Reshaping an antibody interface on a DUF4443 protein

A tyrosine is the landmark of this site on the DUF4443 domain-containing protein from a Thermoprotei archaeon, its ring lying between a hydrophobic patch and charged side chains. An antibody Fv was mutated against this surface, and each variant was compared with the reference, the best design up to that point. All structures and binding outcomes here come from computation, not experiment.

Target sequence: MRLEELVVLLTIRYCGRAGRYQLSELLGLGEGKIRRILNKLKSEDLIEVKRGGSKLTEKGEKAIEEALAKMRVKKAIFFRGLEDDLKDKLLVCFQLKSVELGNIIELRDIAVREGAEGALIGVVKNREIFLPPDLGFLSKYFPKMWKYLKKSLIFEPSDVVVLSFSKDYGKALAGGIAIVRRLSARNL

Starting Fv: VH: QVQLVQSGAEVKKPGASVKVSCKASGYDFHAYRISWVRQAPGQGIEWMGWILALLLQINYAQKVQGRVTMTTDRSTSTAYMDLRSLRSDDTAVYYCARDPRIKVEGDTPDADRVVWGQGTTVTVSS VL: DVVMTQSPLSLPVTLGQPASISCRSSQSLLDSNGNTNLNWFQQRPGQSPRRLIYKASNRESGVPDRFSGSGSGTDFTLKISRVEAEDVGFYYCMQDFQSTYTFGGGTKVEIK

Computed backbone of the complex, before any changes:
Amino acid sequence: MRLEELVVLLTIRYCGRAGRYQLSELLGLGEGKIRRILNKLKSEDLIEVKRGGSKLTEKGEKAIEEALAKMRVKKAIFFRGLEDDLKDKLLVCFQLKSVELGNIIELRDIAVREGAEGALIGVVKNREIFLPPDLGFLSKYFPKMWKYLKKSLIFEPSDVVVLSFSKDYGKALAGGIAIVRRLSARNL
Amino acid sequence: QVQLVQSGAEVKKPGASVKVSCKASGYDFHAYRISWVRQAPGQGIEWMGWILALLLQINYAQKVQGRVTMTTDRSTSTAYMDLRSLRSDDTAVYYCARDPRIKVEGDTPDADRVVWGQGTTVTVSS
Amino acid sequence: DVVMTQSPLSLPVTLGQPASISCRSSQSLLDSNGNTNLNWFQQRPGQSPRRLIYKASNRESGVPDRFSGSGSGTDFTLKISRVEAEDVGFYYCMQDFQSTYTFGGGTKVEIK
């Protein structure tokens, strides 16, 4: 599966159902490019056209899960920011199997280079999310987000949590995927 | 106690650069925005930008974008504002300020207040 | 960017009397949560600024109750119910509705 195809599938899953215009606006891609991608996804039976736009098939859901698993991603969730510093931003969250992080600032710079406004990278520790190298627990700085993530993720020790954020959906998603791809390449 | 201590006064020629420091103490430095403002003699307050180290976010005022760089050094809890290509109308007192945030359990006593540095006079003259 | 306009530019006052300062924004400062993102700052002679009011009407801790803020949308007012000698100085409104902040031009309060 090509990265652009995964991006479109994840976006359709987030919306439940999405038309070409909506996908073009969300992703910042031309309608012609979106149509080409949708035609390919339809030809592979990964989406079906319904009244009001494209929807994932059961095969499409499985294709997303397989593509995410190849990148060591256990879960992907998208939500609006709950804290003042993240209000009006979309957060794209990826939970990955344990992987060596290296320099946290370099990982955040990857997301910013893709157009995101920033990223948070954490590690599951003591059933919470710790912000390396020594920033402490996410719950200290973002208690509302922590309450949501605690209900939404399955916490296994040493799992990695990547949170990319932006007012722009497409940029937040691009930032998060770029970090995930960098991290998944390190442990091949 | 929350405190912001700025570097000393600077005299510069047009075309030079100036880097003002703002050393923070008494709180989790990286968790709060640091704003920079300036005030020319006899003039009002002009916001220049803010930086938030925790999220690696920076916003500059449009008027100074392209000439200003804001950075932090977390190991010393110090924020920096570097203004390039100085002109005489950059003569001002420059202030750093810690923006407030929603106070959370275990946070510092002053989390919900704006805290100001003492100011740094920058004079640009030929 | 949001433009903030203050009036008057100079406000001579009599000790013990009320004072009122107006601020207008070029667009609404009301956010989707119902908060009005308007702040008031005081700067006494020779001192750093300090915030008096946030979210249009909330006093910052330690600010005397003679200071009050009001207004919504684009029109805002700072009131001093009884002016004291230490209230001399400059007053600024400031918007933090957007990620980029802007200040009003300021109002000088002085004893006549």
């Amino acid at each position: 599966m090509r990265l652009e195809e995964l991006v479109v599938l994840l976006t359709i899953r987030y919306c439940g159902r999405a038309g070409r215009y909506q996908l073009s606006e969300l992703l910042g891609l031309g309608e012609g490019k979106i149509r080409r991608i949708l035609n390919k996804l339809k030809s592979e039976d990964l989406i079906e056209v319904k009244r009001g736009g494209s929807k994932l098939t059961e095969k499409g859901e499985k294709a997303i899960e397989e593509a995410l698993a190849k990148m060591r991603v256990k879960k992907a969730i998208f939500f609006r920011g709950l804290e003042d510093d993240l209000k009006d931003k979309l957060l794209v969250c990826f939970q990955l199997k344990s992987v060596e992080l290296g320099n946290i600032i370099e990982l955040r710079d990857i997301a910013v280079r893709e157009g995101a406004e920033g990223a948070l990278i954490g590690v599951v520790k003591n059933r919470e999310i710790f912000l390396p190298p020594d920033l402490g627990f996410l719950s200290k700085y973002f208690p509302k987000m922590w309450k949501y993530l605690k209900k939404s993720l399955i916490f296994e020790p040493s799992d990695v949590v990547v949170l990319s954020f932006s007012k722009d959906y497409g940029k937040a998603l691009a930032g998060g995927i770029a970090i995930v791809r960098r991290l998944s390449a390190r442990n091949l | 106690q929350v405190q912001l201590v700025q570097s000393g006064a600077e005299v510069k020629k047009p075309g030079a650069s100036v880097k003002v420091s703002c050393k923070a103490s008494g709180y989790d430095f990286h968790a709060y925005r640091i704003s920079w403002v300036r005030q020319a003699p006899g003039q009002g307050i002009e916001w220049m930008g803010w930086i938030l180290a925790l999220l690696l976010q920076i916003n500059y005022a449009q008027k100074v974008q392209g000439r200003v760089t804001m950075t932090t050094d977390r190991s010393t809890s110090t924020a920096y504002m570097d203004l390039r290509s100085l002109r005489s109308d950059d003569t001002a007192v420059y202030y750093c300020a810690r923006d407030p945030r929603i106070k959370v359990e275990g946070d510092t006593p002053d989390a919900d207040r704006v805290v100001w540095g003492q100011g740094t006079t920058v004079t640009v003259s030929s | 960017d949001v433009v903030m306009t203050q009036s008057p530019l100079s406000l001579p006052v009599t000790l013990g009397q009320p004072a009122s300062i107006s601020c207008r924004s070029s667009q609404s400062l009301l956010d989707s949560n119902g908060n009005t993102n308007l702040n008031w700052f005081q700067q006494r002679p020779g001192q750093s600024p300090r915030r008096l009011i946030y979210k249009a009407s909330n006093r910052e801790s330690g600010v005397p109750d003679r200071f009050s803020g009001s207004g919504s949308g684009t029109d805002f007012t700072l009131k001093i119910s009884r002016v004291e000698a230490e209230d001399v100085g400059f007053y600024y409104c400031m918007q933090d509705f957007q990620s980029t902040y802007t200040f009003g031009g300021g109002t000088k309060v002085e004893i006549k």

Residues marked HC or LC belong to the antibody's heavy or light chain, and unmarked ones to the target. Numbering runs sequentially along each chain. Initially, HC CDR1 and CDR3 converged on that tyrosine, Tyr141, while leucines in HC CDR2 covered the neighboring patch.

Variant 1. With isoleucine in place of HC Leu55 and serine in place of HC Leu56, predicted affinity fell. HC Leu55 had nestled among Leu86, Leu120, Phe142 and Phe165, and HC Leu56 against Ile105 and Arg108. No reliable pose emerged, so altered branching and lost bulk were both possible causes.

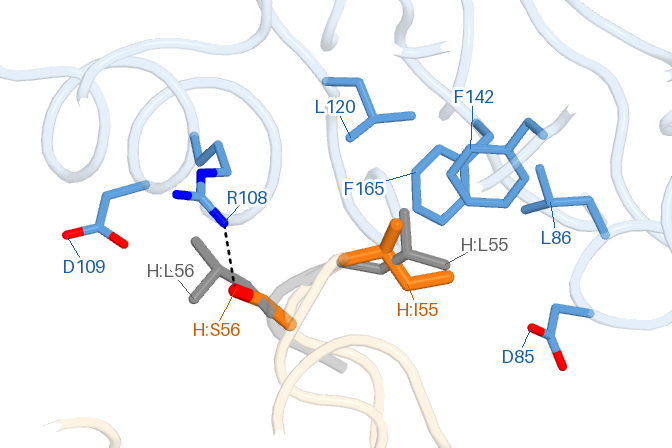
HC Ile55 and HC Ser56 near Leu120, Phe142 and Arg108, with old side chains gray, new ones orange and target residues blue. These views use one predicted model apiece and draw its polar contacts as dashes; a bond that most other predictions lack is treated as absent in the text.

Variant 2. Isoleucine in place of HC Leu54, with glutamate in place of HC Leu56, left predicted affinity about level. The isoleucine kept the contacts with Tyr141 and Phe142. The glutamate gave up Ile105 but formed a salt bridge with Arg108, perhaps an even trade. The reference stayed.

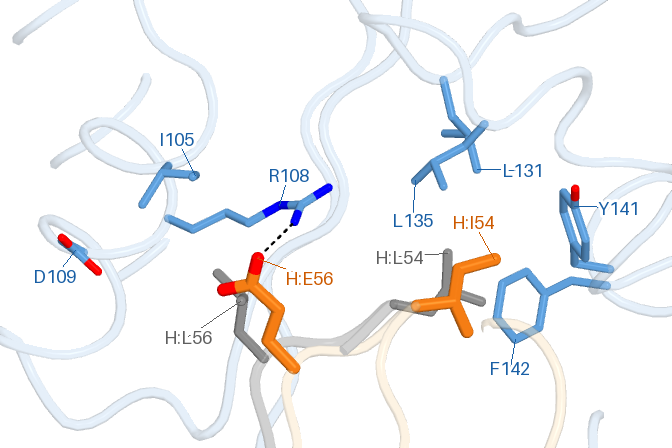
HC Ile54 and HC Glu56 with Tyr141, Phe142, Ile105 and Arg108.

Variant 3. Glutamate in place of HC Gln57 gave a better predicted binder. The glutamine had rested on Phe165, whereas the glutamate paired with Lys89. That salt bridge apparently outweighed the like charge of nearby Glu117 and the loss of two pairings, HC Leu52 with Asp85 and LC Asp31 with Lys87. This became the reference.

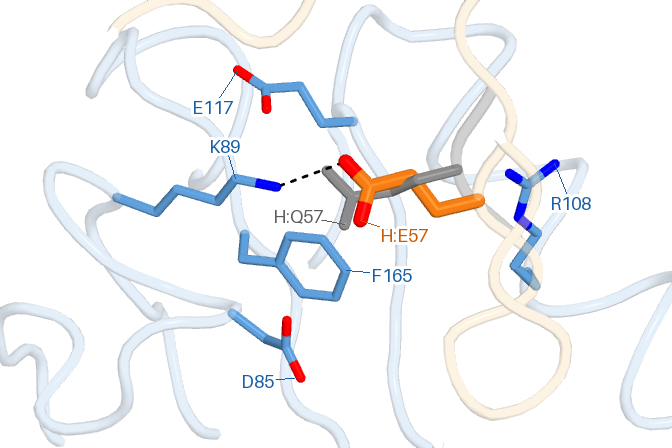
HC Glu57 with Lys89, Glu117 and Phe165.

Variant 4. Isoleucine in place of HC Leu54, alone this time, made little difference to predicted affinity. It added Leu135 to the existing contacts with Tyr141 and Phe142, and the two lost pairings returned. Either isomer seemed to suit this hydrophobic spot, and the reference stood.

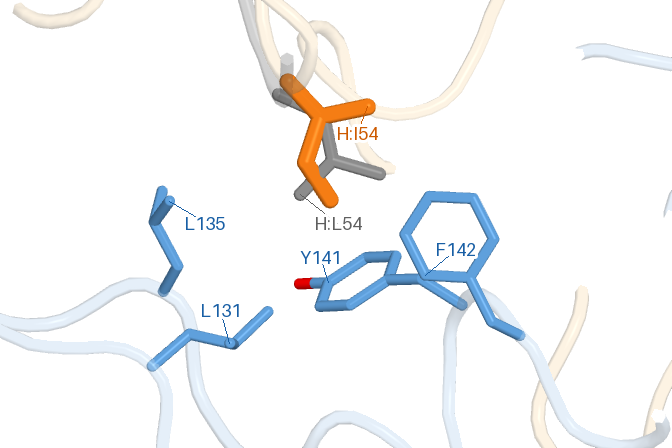
HC Ile54 with Leu135, Tyr141 and Phe142.

Variant 5. When serine went in place of HC His30 and tryptophan in place of HC Leu54, predicted affinity fell sharply. The histidine had touched Leu135 and hydrogen-bonded to Tyr141, which the leucine also contacted. Serine may have been too short or tryptophan too bulky, but there was no dependable model to tell.

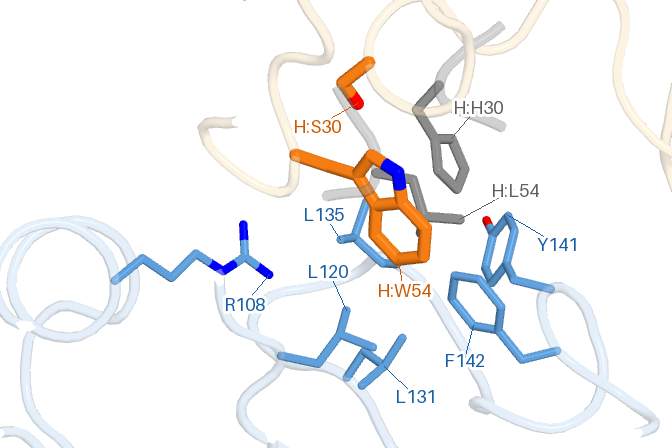
HC Ser30 and HC Trp54 near Leu135, Tyr141 and Phe142.

Variant 6. Glycine in place of HC Arg101, plus glutamine in place of LC Asp96, made a much poorer predicted binder. The arginine had only grazed Tyr141, and the aspartate had shared a backbone hydrogen bond with Lys87. The pose became uncertain, and these modest contacts did not explain so large a loss.

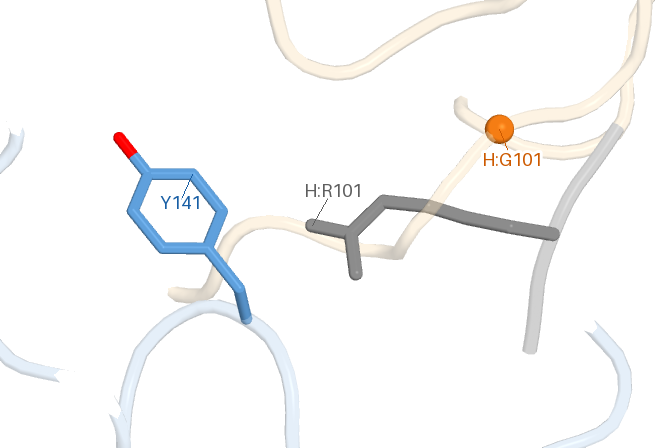
HC Gly101 near Tyr141.

Variant 7. With glutamine in place of HC Leu55 and tyrosine in place of LC Phe97, predicted affinity fell steeply. The complex could not be modelled with confidence. LC Phe97 had made no lasting target contact, so suspicion rested on putting a polar amide where leucine had met Leu120, Phe142 and Phe165.

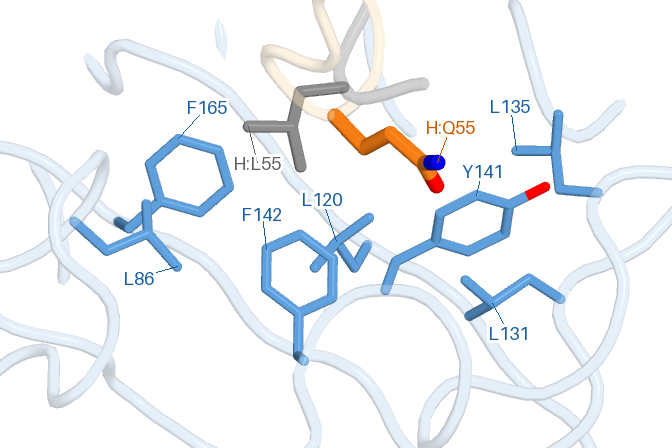
HC Gln55 near Leu120, Phe142 and Phe165.

Variant 8. Leucine in place of HC Glu57 and phenylalanine in place of HC Asp99 raised predicted affinity. The leucine exchanged the Lys89 salt bridge for packing against Glu117 and Phe165, and HC Leu52 regained Asp85. Relieving the repulsion with Glu117 may have helped. Neither residue at HC position 99 steadily touched the target, though an indirect effect remained possible. Both mutations entered the reference.

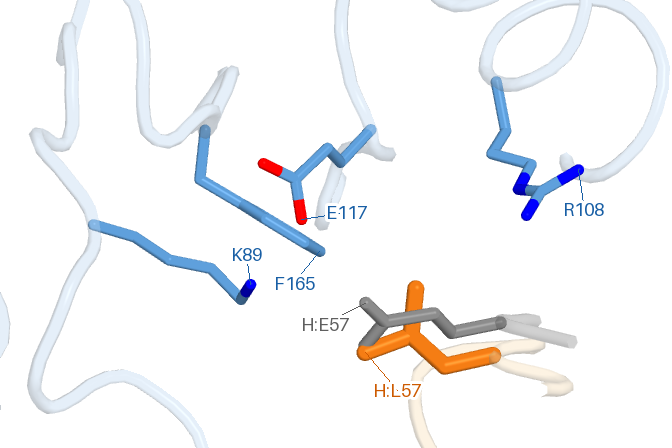
HC Leu57 with Lys89, Glu117 and Phe165.

Variant 9. Lysine in place of HC Asp28, together with phenylalanine in place of HC Leu57, produced a far poorer predicted binder. The phenylalanine kept Glu117 and Phe165 and added Lys89, and other contacts appeared elsewhere. However, the aspartate's salt bridge to Lys140 vanished, and the lysine found no steady partner. Charge reversal was the likelier cause, although it was not tested alone.

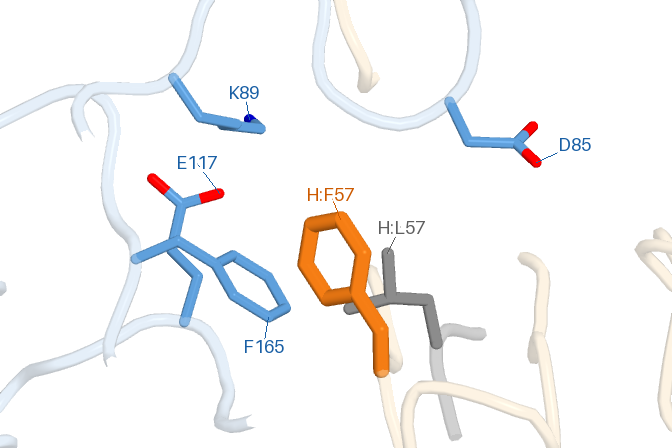
HC Phe57 with Lys89, Glu117 and Phe165.

Variant 10. With tyrosine in place of HC Arg33 and isoleucine in place of HC Leu54, predicted affinity rose. The tyrosine replaced a salt bridge to Asp85 with a hydrogen bond and packing, and the isoleucine again reached Leu135. HC Arg101 shifted its packing from Tyr141 to Asp85, HC Leu57 met Lys89, and HC His30 lost its hydrogen bond to Tyr141. Since the isoleucine had been neutral in an earlier background, the tyrosine probably mattered more. Both were carried forward.

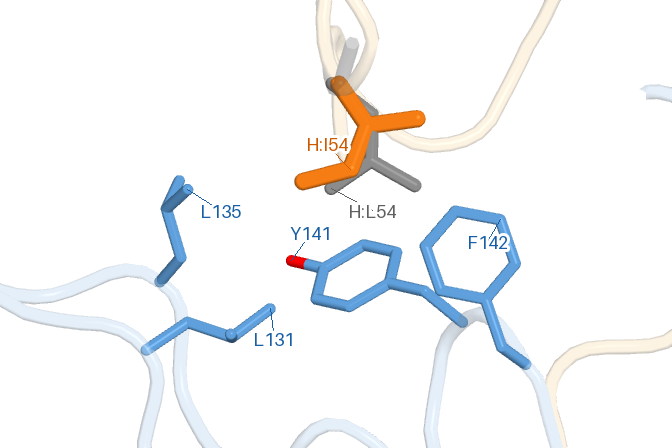
HC Ile54 with Leu135, Tyr141 and Phe142.

Variant 11. Predicted affinity held roughly steady with tyrosine in place of HC His30 and glutamate in place of HC Ala111. The new ring kept Leu135 and added Tyr141, but HC Ile54 lost Leu135, possibly cancelling any benefit. HC position 111 still had no stable target contact. Neither mutation was kept.

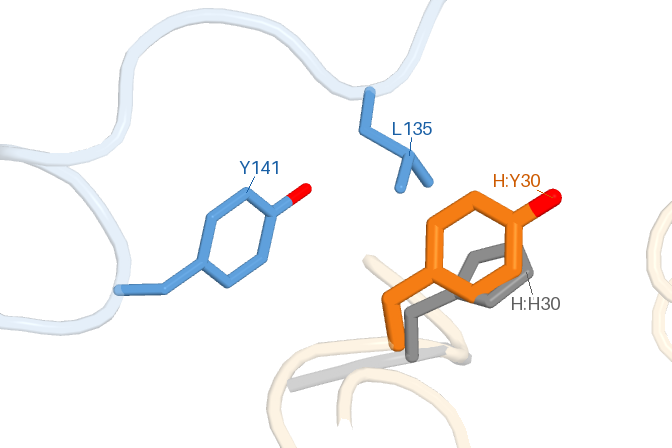
HC Tyr30 with Leu135 and Tyr141.

Variant 12. Phenylalanine in place of HC Leu56 and glutamine in place of HC Arg101 lowered predicted affinity greatly. The leucine had held Arg108 through packing and a backbone hydrogen bond. The arginine had by now bridged Asp85 and the Tyr141 backbone, and neutral glutamine could not replace its salt bridge. Without a trustworthy pose, either mutation might have been responsible.

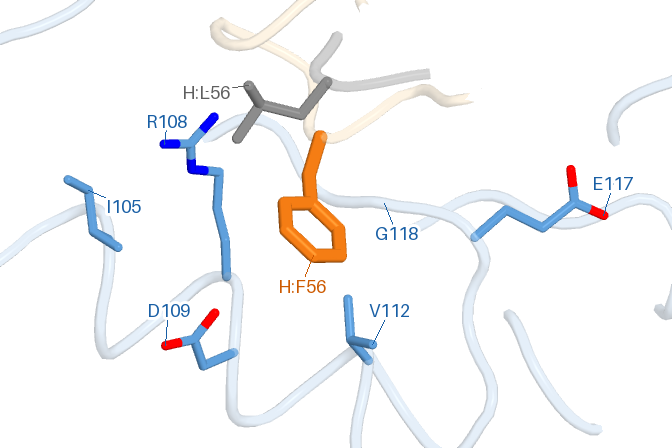
HC Phe56 near Ile105 and Arg108.

Variant 13. Tyrosine in place of HC Leu52, with phenylalanine in place of HC Leu56, yielded a much poorer predicted binder. The tyrosine merely brushed Asp85, where leucine had packed, and Phe142. The phenylalanine kept Arg108 and added Ile104 and Ile105, but the antibody shifted and HC Leu57 left Lys89. The larger rings may have unseated the loop.

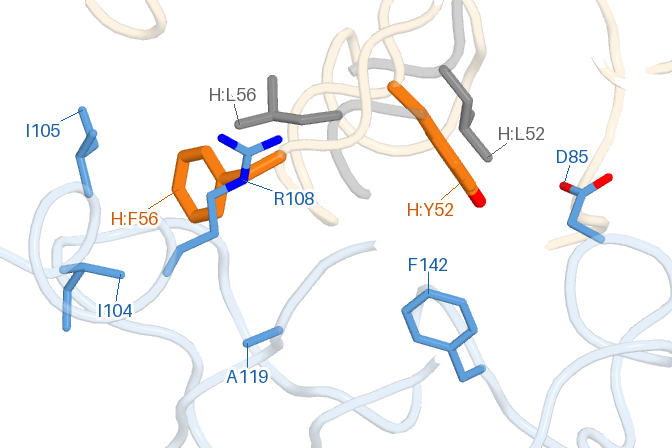
HC Tyr52 and HC Phe56 with Asp85, Phe142, Ile104, Ile105 and Arg108.

Variant 14. Lysine in place of HC Leu57 caused predicted affinity to fall a long way. The leucine had lain against Lys89, which would be expected to repel another positive charge. In a shifted pose, the lysine instead reached Asp85, Tyr141 and Phe142, while HC Tyr33 lost Asp85 and HC Asp28 stopped packing on Tyr141. Its new salt bridge apparently did not repay those losses.

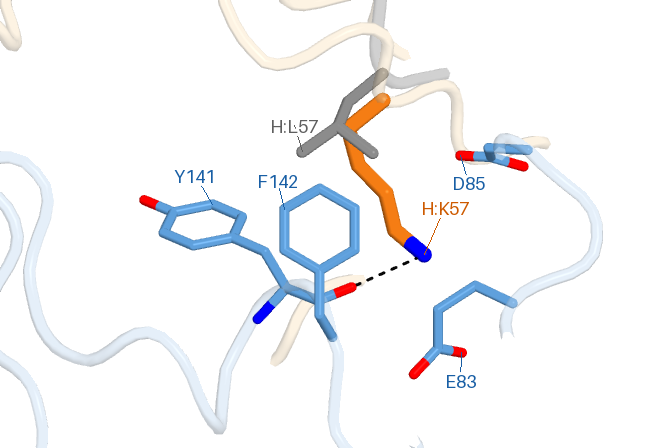
HC Lys57 with Asp85, Tyr141 and Phe142, with the old binder laid onto the new pose.

Variant 15. With asparagine in place of HC His30 and arginine in place of HC Leu55, the antibody was a far poorer predicted binder. The asparagine touched Tyr141 rather than Leu135. The arginine abandoned the leucine's hydrophobic patch and only skimmed Arg108, probably because a charge is costly to bury. As the pose moved, HC Leu56 and HC Leu57 took over part of the patch, and HC Asp28 and HC Ala31 lost Tyr141.

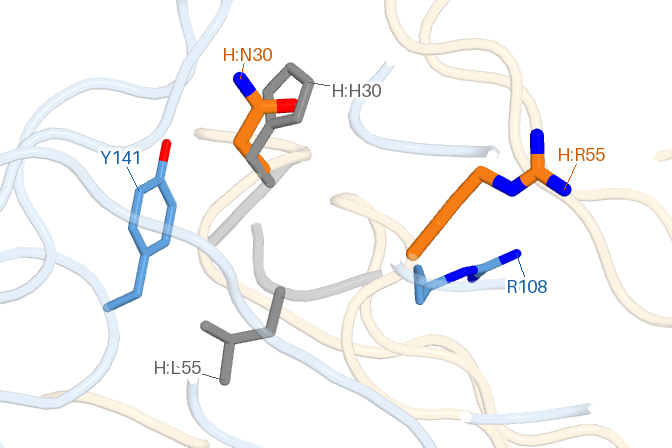
HC Asn30 and HC Arg55 with Tyr141 and Arg108, with the old binder laid onto the new pose.

The best design was variant 10, carrying HC Tyr33, HC Ile54, HC Leu57 and HC Phe99. It was a far better predicted binder than the start, with an interface modelled at moderate confidence.

Final Fv: VH: QVQLVQSGAEVKKPGASVKVSCKASGYDFHAYYISWVRQAPGQGIEWMGWILAILLLINYAQKVQGRVTMTTDRSTSTAYMDLRSLRSDDTAVYYCARFPRIKVEGDTPDADRVVWGQGTTVTVSS VL: DVVMTQSPLSLPVTLGQPASISCRSSQSLLDSNGNTNLNWFQQRPGQSPRRLIYKASNRESGVPDRFSGSGSGTDFTLKISRVEAEDVGFYYCMQDFQSTYTFGGGTKVEIK

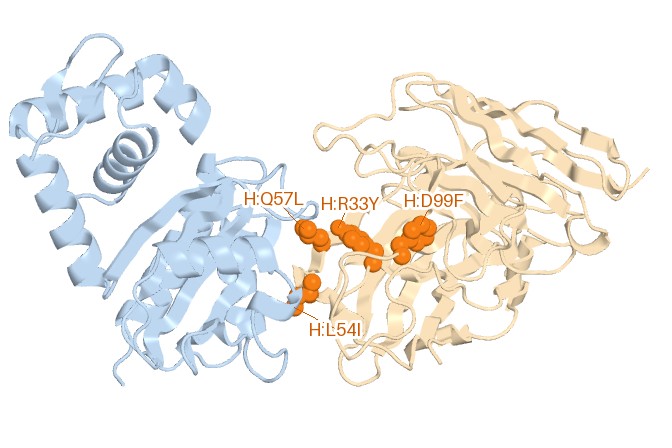
The final complex, with the target pale blue, the binder pale orange and side chains that differ from the start as orange spheres.

For this target, the predictions favored an aliphatic HC CDR2: leucine at HC 55 against Leu86, Leu120, Phe142 and Phe165, leucine or isoleucine at HC 54 beside Tyr141, and leucines at HC 52 and HC 57. HC 56, facing Arg108, appeared to accept leucine or glutamate. Around this core, they favored HC Asp28 opposite Lys140, HC Tyr33 and HC Arg101 at Asp85, and histidine or tyrosine at HC 30 over Leu135. HC Arg74 paired with Asp134 but was never varied.

The predictions argued against lysine at HC 57. Less certainly, since these mutations came in pairs, they disfavored replacing HC Leu55 or HC Arg101, reversing the charge of HC Asp28, and crowding HC CDR2 with aromatic rings.